# Reshaping a Nanobody Interface, One Replacement at a Time

The target is a DNA polymerase beta domain-containing protein from Nitrospirota.

Target sequence: MLKRKPSSLLEVIGVLREHKDTLVNKFGVTDIAVFGSYVRNEQKKRSDIDILVELKQEYETFNNYMELVFFLEKKMRGKVDVVMKEGIRKELRSIILQEAVPV

The binder is a nanobody, numbered sequentially along its chain.

Starting nanobody sequence: QVQLVESGGGLVQAGGSLRLSCAASESLFSFRAVGWFRQAPGPEREFVATIVIRPDLAYYRNSVKGRFTISRDNAKNTVYLQMNNMKPEDTAVYYCAALGDSPDDPESQFQYWGQGTQVTVSS

In silico complex, binder last:
Amino acid sequence: MLKRKPSSLLEVIGVLREHKDTLVNKFGVTDIAVFGSYVRNEQKKRSDIDILVELKQEYETFNNYMELVFFLEKKMRGKVDVVMKEGIRKELRSIILQEAVPV
Amino acid sequence: QVQLVESGGGLVQAGGSLRLSCAASESLFSFRAVGWFRQAPGPEREFVATIVIRPDLAYYRNSVKGRFTISRDNAKNTVYLQMNNMKPEDTAVYYCAALGDSPDDPESQFQYWGQGTQVTVSS
Repeated sequence: MLKRKPSSLLEVIGVLREHKDTLVNKFGVTDIAVFGSYVRNEQKKRSDIDILVELKQEYETFNNYMELVFFLEKKMRGKVDVVMKEGIRKELRSIILQEAVPV
Repeated sequence: QVQLVESGGGLVQAGGSLRLSCAASESLFSFRAVGWFRQAPGPEREFVATIVIRPDLAYYRNSVKGRFTISRDNAKNTVYLQMNNMKPEDTAVYYCAALGDSPDDPESQFQYWGQGTQVTVSS
């Protein structure tokens, strides 16, 4: 069990892998990746952890999304920004998809 | 004290459009999400649309997808609901709500609520 907020990409990936069965079975995650400052090694103590997801269609509800966010924040001991792949703003799409590291 | 003030409700003919506004008394960035709920006659208040403030992500009730658009103006601390192609079943009191600090239970996590605005769609 992680005792503090991850400080590196490898630690973030480790937490996600540890809980992958829950992410898939409870929250309907079909694809998950890390992007943003942790991937670019630019993160600071207060940086959010940026996570890109795809969900099964029947799991694309606001309640499931917020439960997923809160679950990840508990496991990461910090703020997590969960972005739906189809919800990426057009201006950022190529940047985010090019840098994303699959888990 | 956080205050949310809805405006823009009223009477509209089926197929028409209406835009609701929700003005917040503080920066939208102090919230995790701001959204719209509605209550027709009956016990349950139903989700309509919400915008997650970071990372700026919108969710919609399936029955309004393609007809309603949620948006925001950060400078005015205001969230909008553009309602197009309205149907009689959209008739309800619409409430603006905001998710603030602590998430203990997803279904009860919205802490701040406006007083509501009536929207009526006539045939």

Every structure and binding outcome below is computed; nothing has been measured in a laboratory.

## The site

The target offers a helix carrying F62, Y65, M66, F70 and E73, beside a strand that includes V82 and M84. This is a mostly greasy surface with charges at its edges, notably target E73, K79 and D48.

In the starting model, nanobody A33, F47, T50, Y59 and F110 all pack on target F62. CDR2 residues V52, L57 and Y59 reach target Y65, while R32 in CDR1 pairs with target E73. Each step below tests a replacement on the incumbent, the best design so far.

## Step 1: Y59E

Y59 sits in CDR2, where its aromatic ring packs on target T61, F62 and Y65. The replacement puts a shorter, negatively charged side chain there.

Relative to the incumbent, Y59E is predicted to bind far worse, so Y59 stays. The model no longer places residue 59 with confidence. A likely reason is that a charged side chain is a poor substitute for an aromatic ring against greasy target residues.

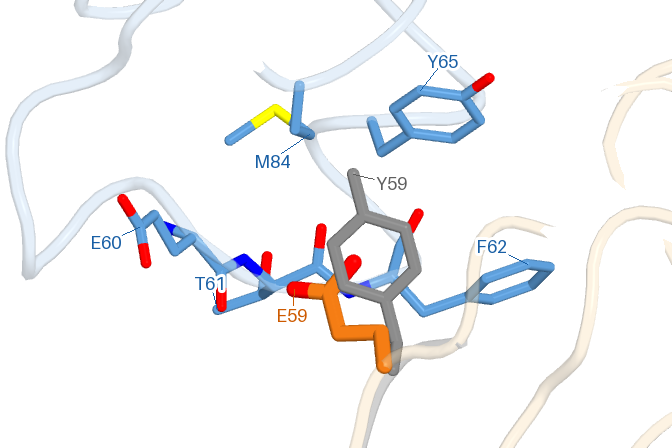
Y59E, with the old side chain in gray, the new one in orange and target residues E60, T61, F62, Y65 and M84 in blue. Dashes in these pictures mark polar contacts in a single prediction; the discussion ignores those that don't recur across predictions.

## Step 2: P106G and S108A

Both residues lie in CDR3, and neither P106 nor S108 has a steady contact with the target. The replacements trade proline for glycine and serine for alanine.

For the P106G and S108A variant, we'd expect binding to be far stronger than the incumbent's, and it becomes the new incumbent. A108 now packs on target N63 and M66, G106 makes only slight contact with target E67 and F70, and nanobody L99 and S102 gain packing on target F70. Losing serine's polar group may suit this greasy patch, but the two replacements are not separated.

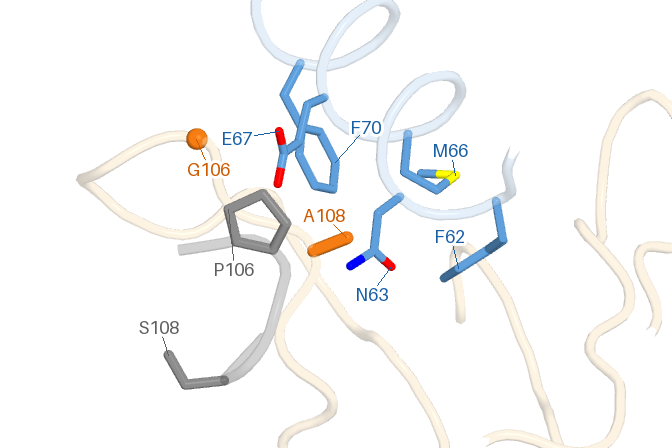
P106G and S108A beside target residues F62, N63, M66, E67 and F70.

## Step 3: A33W

A33, in CDR1, is a small residue packed on target F62. Tryptophan is far bulkier.

The predicted outcome of A33W is a large loss of binding to the target, and A33 is kept. W33 packs on target Y65, M66 and V69 instead, and the whole pose shifts; nanobody V52 loses its packing on target F62 and M66. The space here is probably too small for so large a ring.

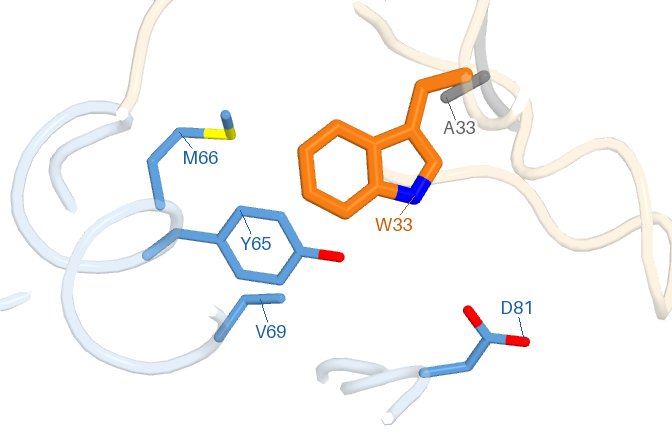
A33W beside target residues Y65, M66, V69 and D81.

## Step 4: R32N and L57R

R32 in CDR1 packs on target F70 and forms a salt bridge with target E73, though its charge also lies near target K79. L57 in CDR2 packs on target Y65. One replacement removes a positive charge and the other adds one.

It is R32N with L57R that is being evaluated, and the resulting binder is predicted to be looser than the incumbent, which stands. N32 packs on target M66 but gives up the salt bridge; R57 gains one with target E86 and packs on target M84. The new charge pair apparently doesn't compensate for what is lost, though neither replacement is tested alone here.

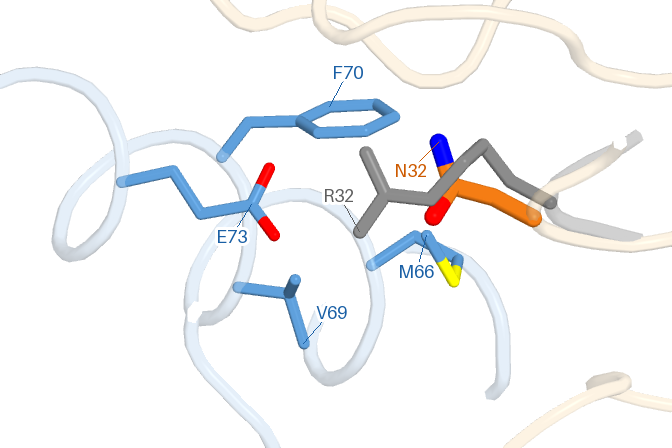
R32N beside target residues M66, V69, F70 and E73.

## Step 5: L57I

L57 still packs on target Y65. Isoleucine is equally greasy and has the same number of atoms, but branches closer to the backbone.

L57I is predicted to leave the binder about as potent as the incumbent at binding the target. The incumbent is unchanged. I57 keeps the packing on target Y65, as might be expected from such similar side chains.

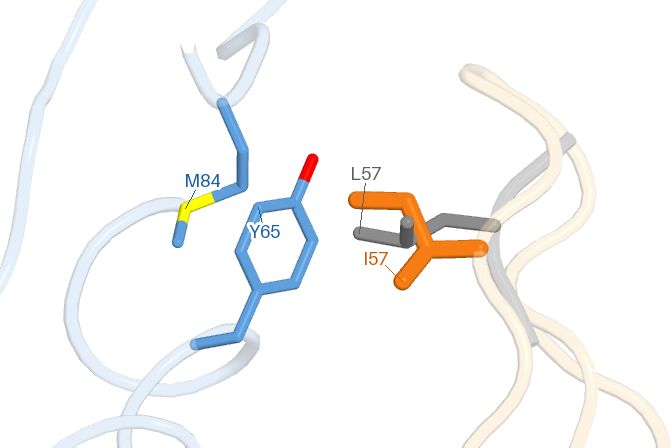
L57I beside target residues Y65 and M84.

## Step 6: V52L

V52, in CDR2, packs on target F62, Y65 and M66. Leucine is slightly larger and just as greasy.

Relative to the incumbent, V52L is predicted to bind far worse, and V52 remains. L52 touches the same three target residues, but neighboring L57 loses its packing on target Y65. The extra bulk may disturb a close fit, although the contacts alone hardly explain so large a drop.

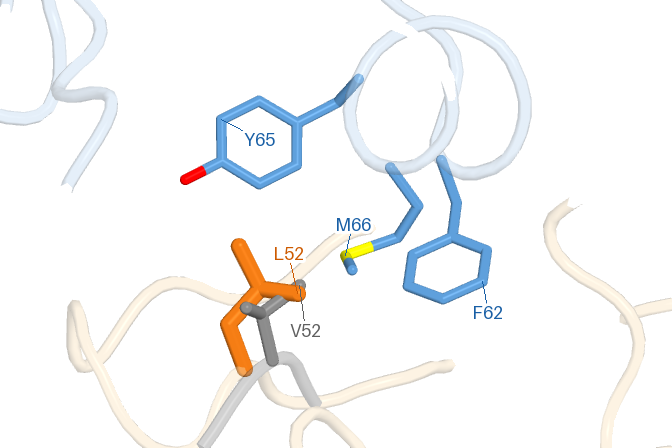
V52L beside target residues F62, Y65 and M66.

## Step 7: R54N and E107W

R54 in CDR2 forms a salt bridge with target D48. E107 in CDR3 only grazes target E67 and F70. The replacements remove a charge from each loop.

For the R54N and E107W variant, we'd expect binding to be weaker than the incumbent's, so neither is carried forward. N54 makes slight contact with target D48 and D81, and W107 merely brushes target F70. The large new ring finds little to pack on, but the contacts don't show which replacement matters more.

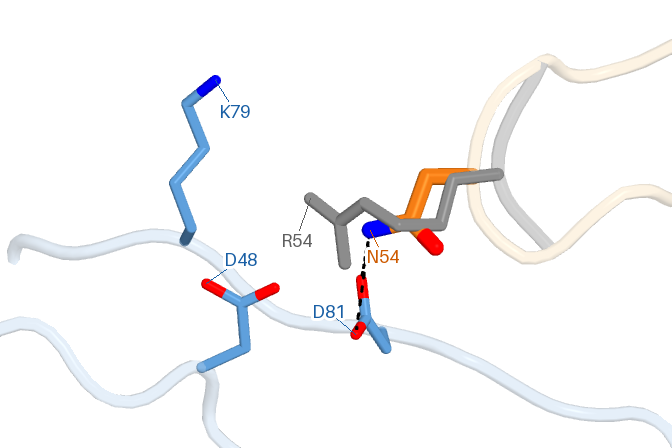
R54N beside target residues D48, K79 and D81.

## Step 8: F110Y

F110, in CDR3, packs on target F62. Tyrosine keeps the ring and adds a hydroxyl.

The predicted outcome of F110Y is a loss of binding to the target, and F110 stays. Y110 still packs on target F62. The added polar group may be unwelcome in greasy surroundings, though the listed contacts don't change.

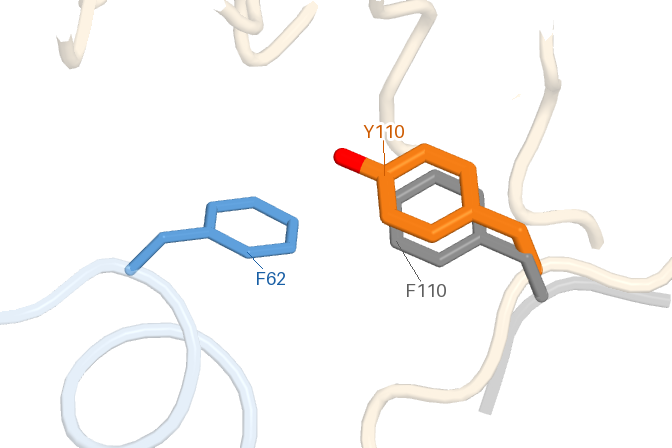
F110Y beside target residue F62.

## Step 9: R54E

R54 is revisited, this time alone. Its salt bridge with target D48 faces a full reversal of charge.

It is R54E that is being evaluated, and the resulting binder is predicted to be about as tight as the incumbent, which is retained. E54 has no steady target contact. The salt bridge therefore seems to contribute little, perhaps because it lies at the edge of the site.

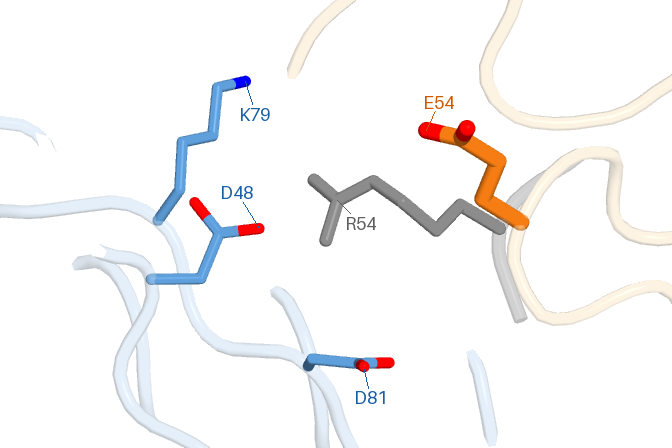
R54E beside target residues D48, K79 and D81.

## Step 10: P55L and L99Y

P55 in CDR2 lies lightly against target Y65, D81, V82 and V83. L99 in CDR3 packs on target M66 and F70. Both replacements are bulkier than the originals.

P55L with L99Y is predicted to make the binder far less potent than the incumbent at binding the target; both originals stay. L55 packs on target Y65 and V83, but Y99 loses target F70 and nanobody V52 loses target M66. Added contact at 55 doesn't rescue the pair, and the individual effects remain unknown.

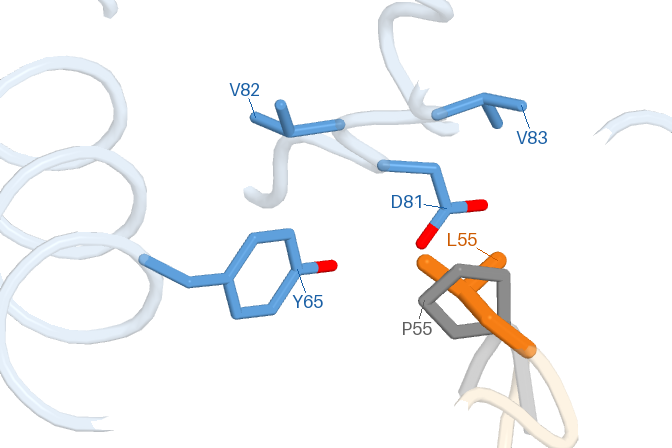
P55L beside target residues Y65, D81, V82 and V83.

## Step 11: S102Q and F110L

These are both CDR3 residues: S102 packs on target F70, and F110 on target F62. Glutamine is longer than serine, while leucine lacks phenylalanine's ring.

Relative to the incumbent, S102Q with F110L is predicted to bind far worse, and it is set aside. Neither new side chain is placed with confidence. Losing the aromatic ring at 110 may contribute, but the pair can't be untangled.

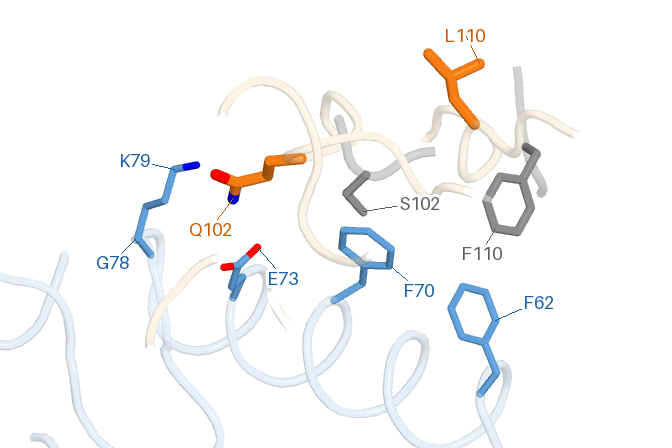
S102Q and F110L beside target residues F62, F70, E73, G78 and K79.

## Step 12: L99W and G106I

L99 packs on target M66 and F70, while G106 only skims target E67 and F70. Both CDR3 positions receive larger greasy side chains.

For the L99W and G106I variant, we'd expect binding to be far weaker than the incumbent's, which carries on. W99 adds target F62 to its contacts and I106 packs on target F70, yet the pose shifts, and V52 and S102 each lose a packing contact. The combined bulk is probably too much for this loop's fit.

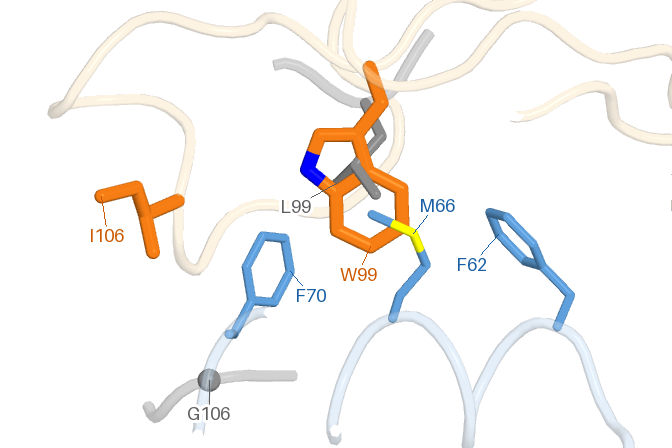
L99W and G106I beside target residues F62, M66 and F70.

## Step 13: Y59F

Y59 packs on target T61, F62 and Y65. Phenylalanine keeps its ring but drops the hydroxyl.

The predicted outcome of Y59F is a gain in binding to the target, making this the new incumbent. F59 keeps those contacts and adds target E60 and M84; nanobody F47 and L57 also gain packing, on target F62 and M84 respectively. A purely greasy ring plausibly suits this surface better.

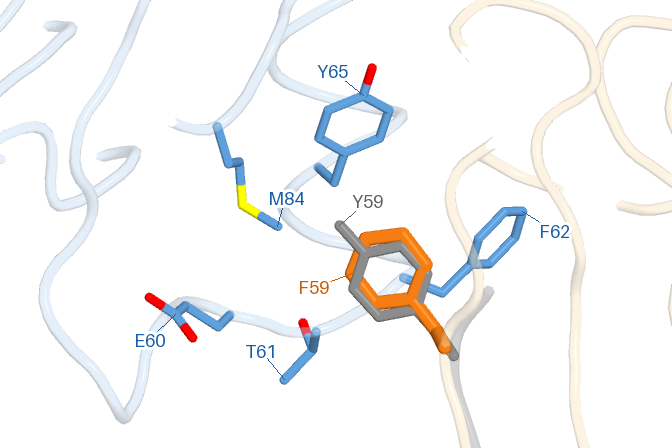
Y59F beside target residues E60, T61, F62, Y65 and M84.

## Step 14: R32G and S102G

R32 pairs with target E73 near target K79, and S102 packs on target F70. Glycine removes both side chains.

It is R32G with S102G that is being evaluated, and the resulting binder is predicted to be far looser than the incumbent, which is kept. G32 has no steady target contact, G102 has only a faint one, and L99 loses target F70. The missing charge pair is one likely cost, but the shares are unresolved.

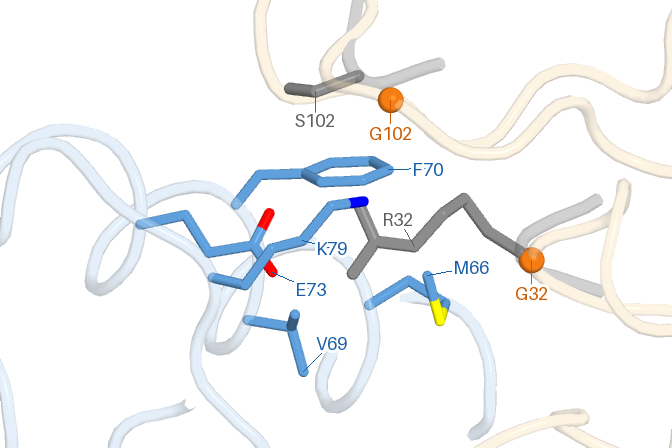
R32G and S102G beside target residues M66, V69, F70, E73 and K79.

## Step 15: L57I

This replacement returns on the newer incumbent, where L57 packs on both target Y65 and M84.

L57I is again predicted to leave the binder about as potent as the incumbent at binding the target; L57 stays. I57 keeps target Y65 but loses target M84. The similar greasy character probably matters more than that one contact.

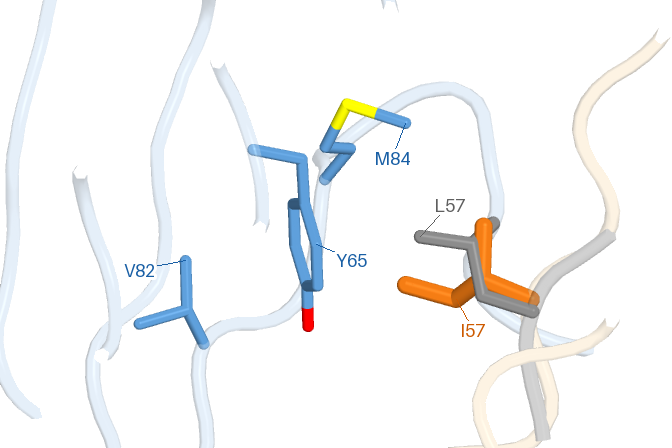
L57I beside target residues Y65, V82 and M84.

## Step 16: R32K and F110L

R32 forms its salt bridge with target E73, and F110 packs on target F62. Lysine preserves the positive charge; leucine removes a ring.

Relative to the incumbent, R32K with F110L is predicted to bind less tightly, and neither is adopted. K32 retains the salt bridge and also packs on target M66 and F70, whereas L110 has no steady target contact. The lost ring is the more visible deficit, though not a proven cause.

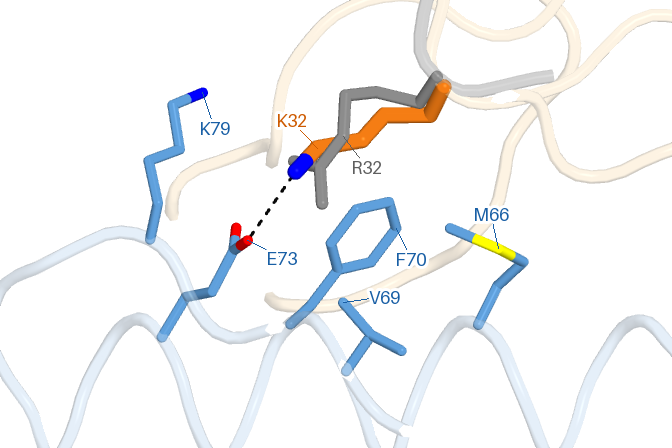
R32K beside target residues M66, V69, F70, E73 and K79.

## Step 17: R32L and A33S

Now both CDR1 neighbors change: R32, paired with target E73, becomes greasy, while A33, packed on target F62, becomes polar.

For the R32L and A33S variant, we'd expect binding to be weaker than the incumbent's, so it goes no further. L32 packs on target M66 and F70 but loses the salt bridge; S33 still packs on target F62, and L99 loses target F70. Greasy contact may not replace the charge pair, but A33S could also contribute.

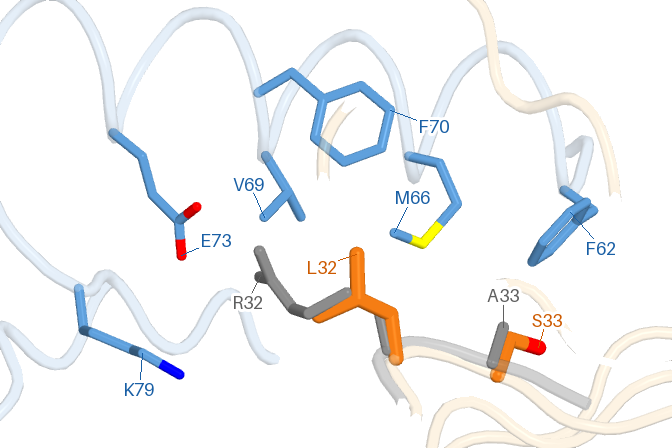
R32L and A33S beside target residues F62, M66, V69, F70, E73 and K79.

## Step 18: P55N and A108L

P55 in CDR2 packs on target V83, and A108 in CDR3 packs on target M66. One replacement introduces a polar side chain, the other a larger greasy one.

The predicted outcome of P55N with A108L is a gain in binding to the target, and it becomes the incumbent. N55 hydrogen-bonds to target Y65 and D81 and to the backbone of target V82. L108 packs on target F62, N63, M66 and F70. Polar matching and greater greasy contact may both help, but their shares are unknown.

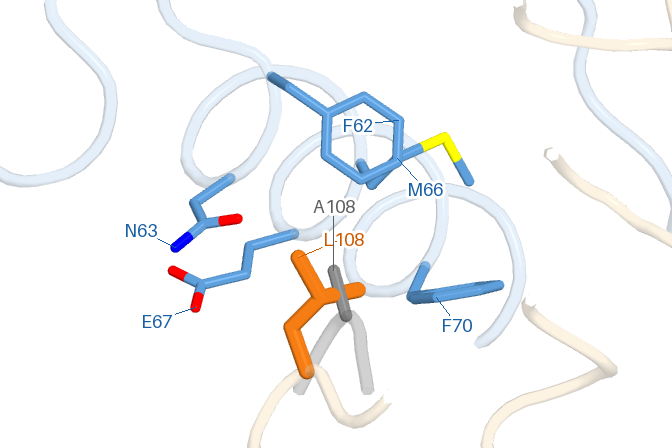
A108L beside target residues F62, N63, M66, E67 and F70.

## The final design

The best design overall is this last incumbent, carrying P55N, Y59F, P106G and S108L relative to the start. It is predicted to bind far better than the starting nanobody.

Final nanobody sequence: QVQLVESGGGLVQAGGSLRLSCAASESLFSFRAVGWFRQAPGPEREFVATIVIRNDLAFYRNSVKGRFTISRDNAKNTVYLQMNNMKPEDTAVYYCAALGDSPDDGELQFQYWGQGTQVTVSS

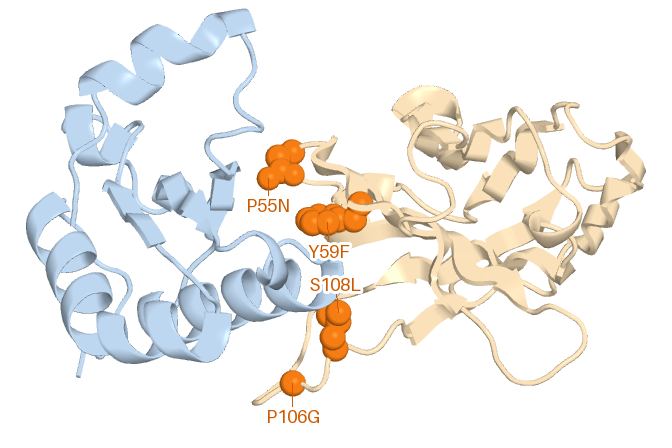
The whole final complex, with the target in pale blue, the binder in pale orange and the side chains that differ from the start as orange spheres.

## What this target wants from a binder

The predictions favor a greasy core around target F62, Y65, M66 and F70. At nanobody position 59, they favor a ring without a hydroxyl or charge: phenylalanine beats tyrosine, and glutamate fares far worse. Position 110 also favors phenylalanine; tyrosine is predicted to be worse, and leucine appears only in losing pairs.

Fit seems to matter as well as greasiness. Position 52 favors valine over leucine, and position 33 favors alanine over tryptophan. Position 57 accepts leucine or isoleucine. At 99, leucine is the safe choice, since the aromatic replacements appear only in losing pairs. Leucine at 108 and asparagine at 55 belong to a favored pair, so their separate value is open.

At the edge, arginine at 32 can pair with target E73. Every replacement there loses, but always alongside another change. Arginine at 54 looks less important, because glutamate alone is predicted to be neutral. What the predictions advise against is negative charge at 59, excess bulk at 33 or 52, and the assumption that more contacts always mean tighter binding.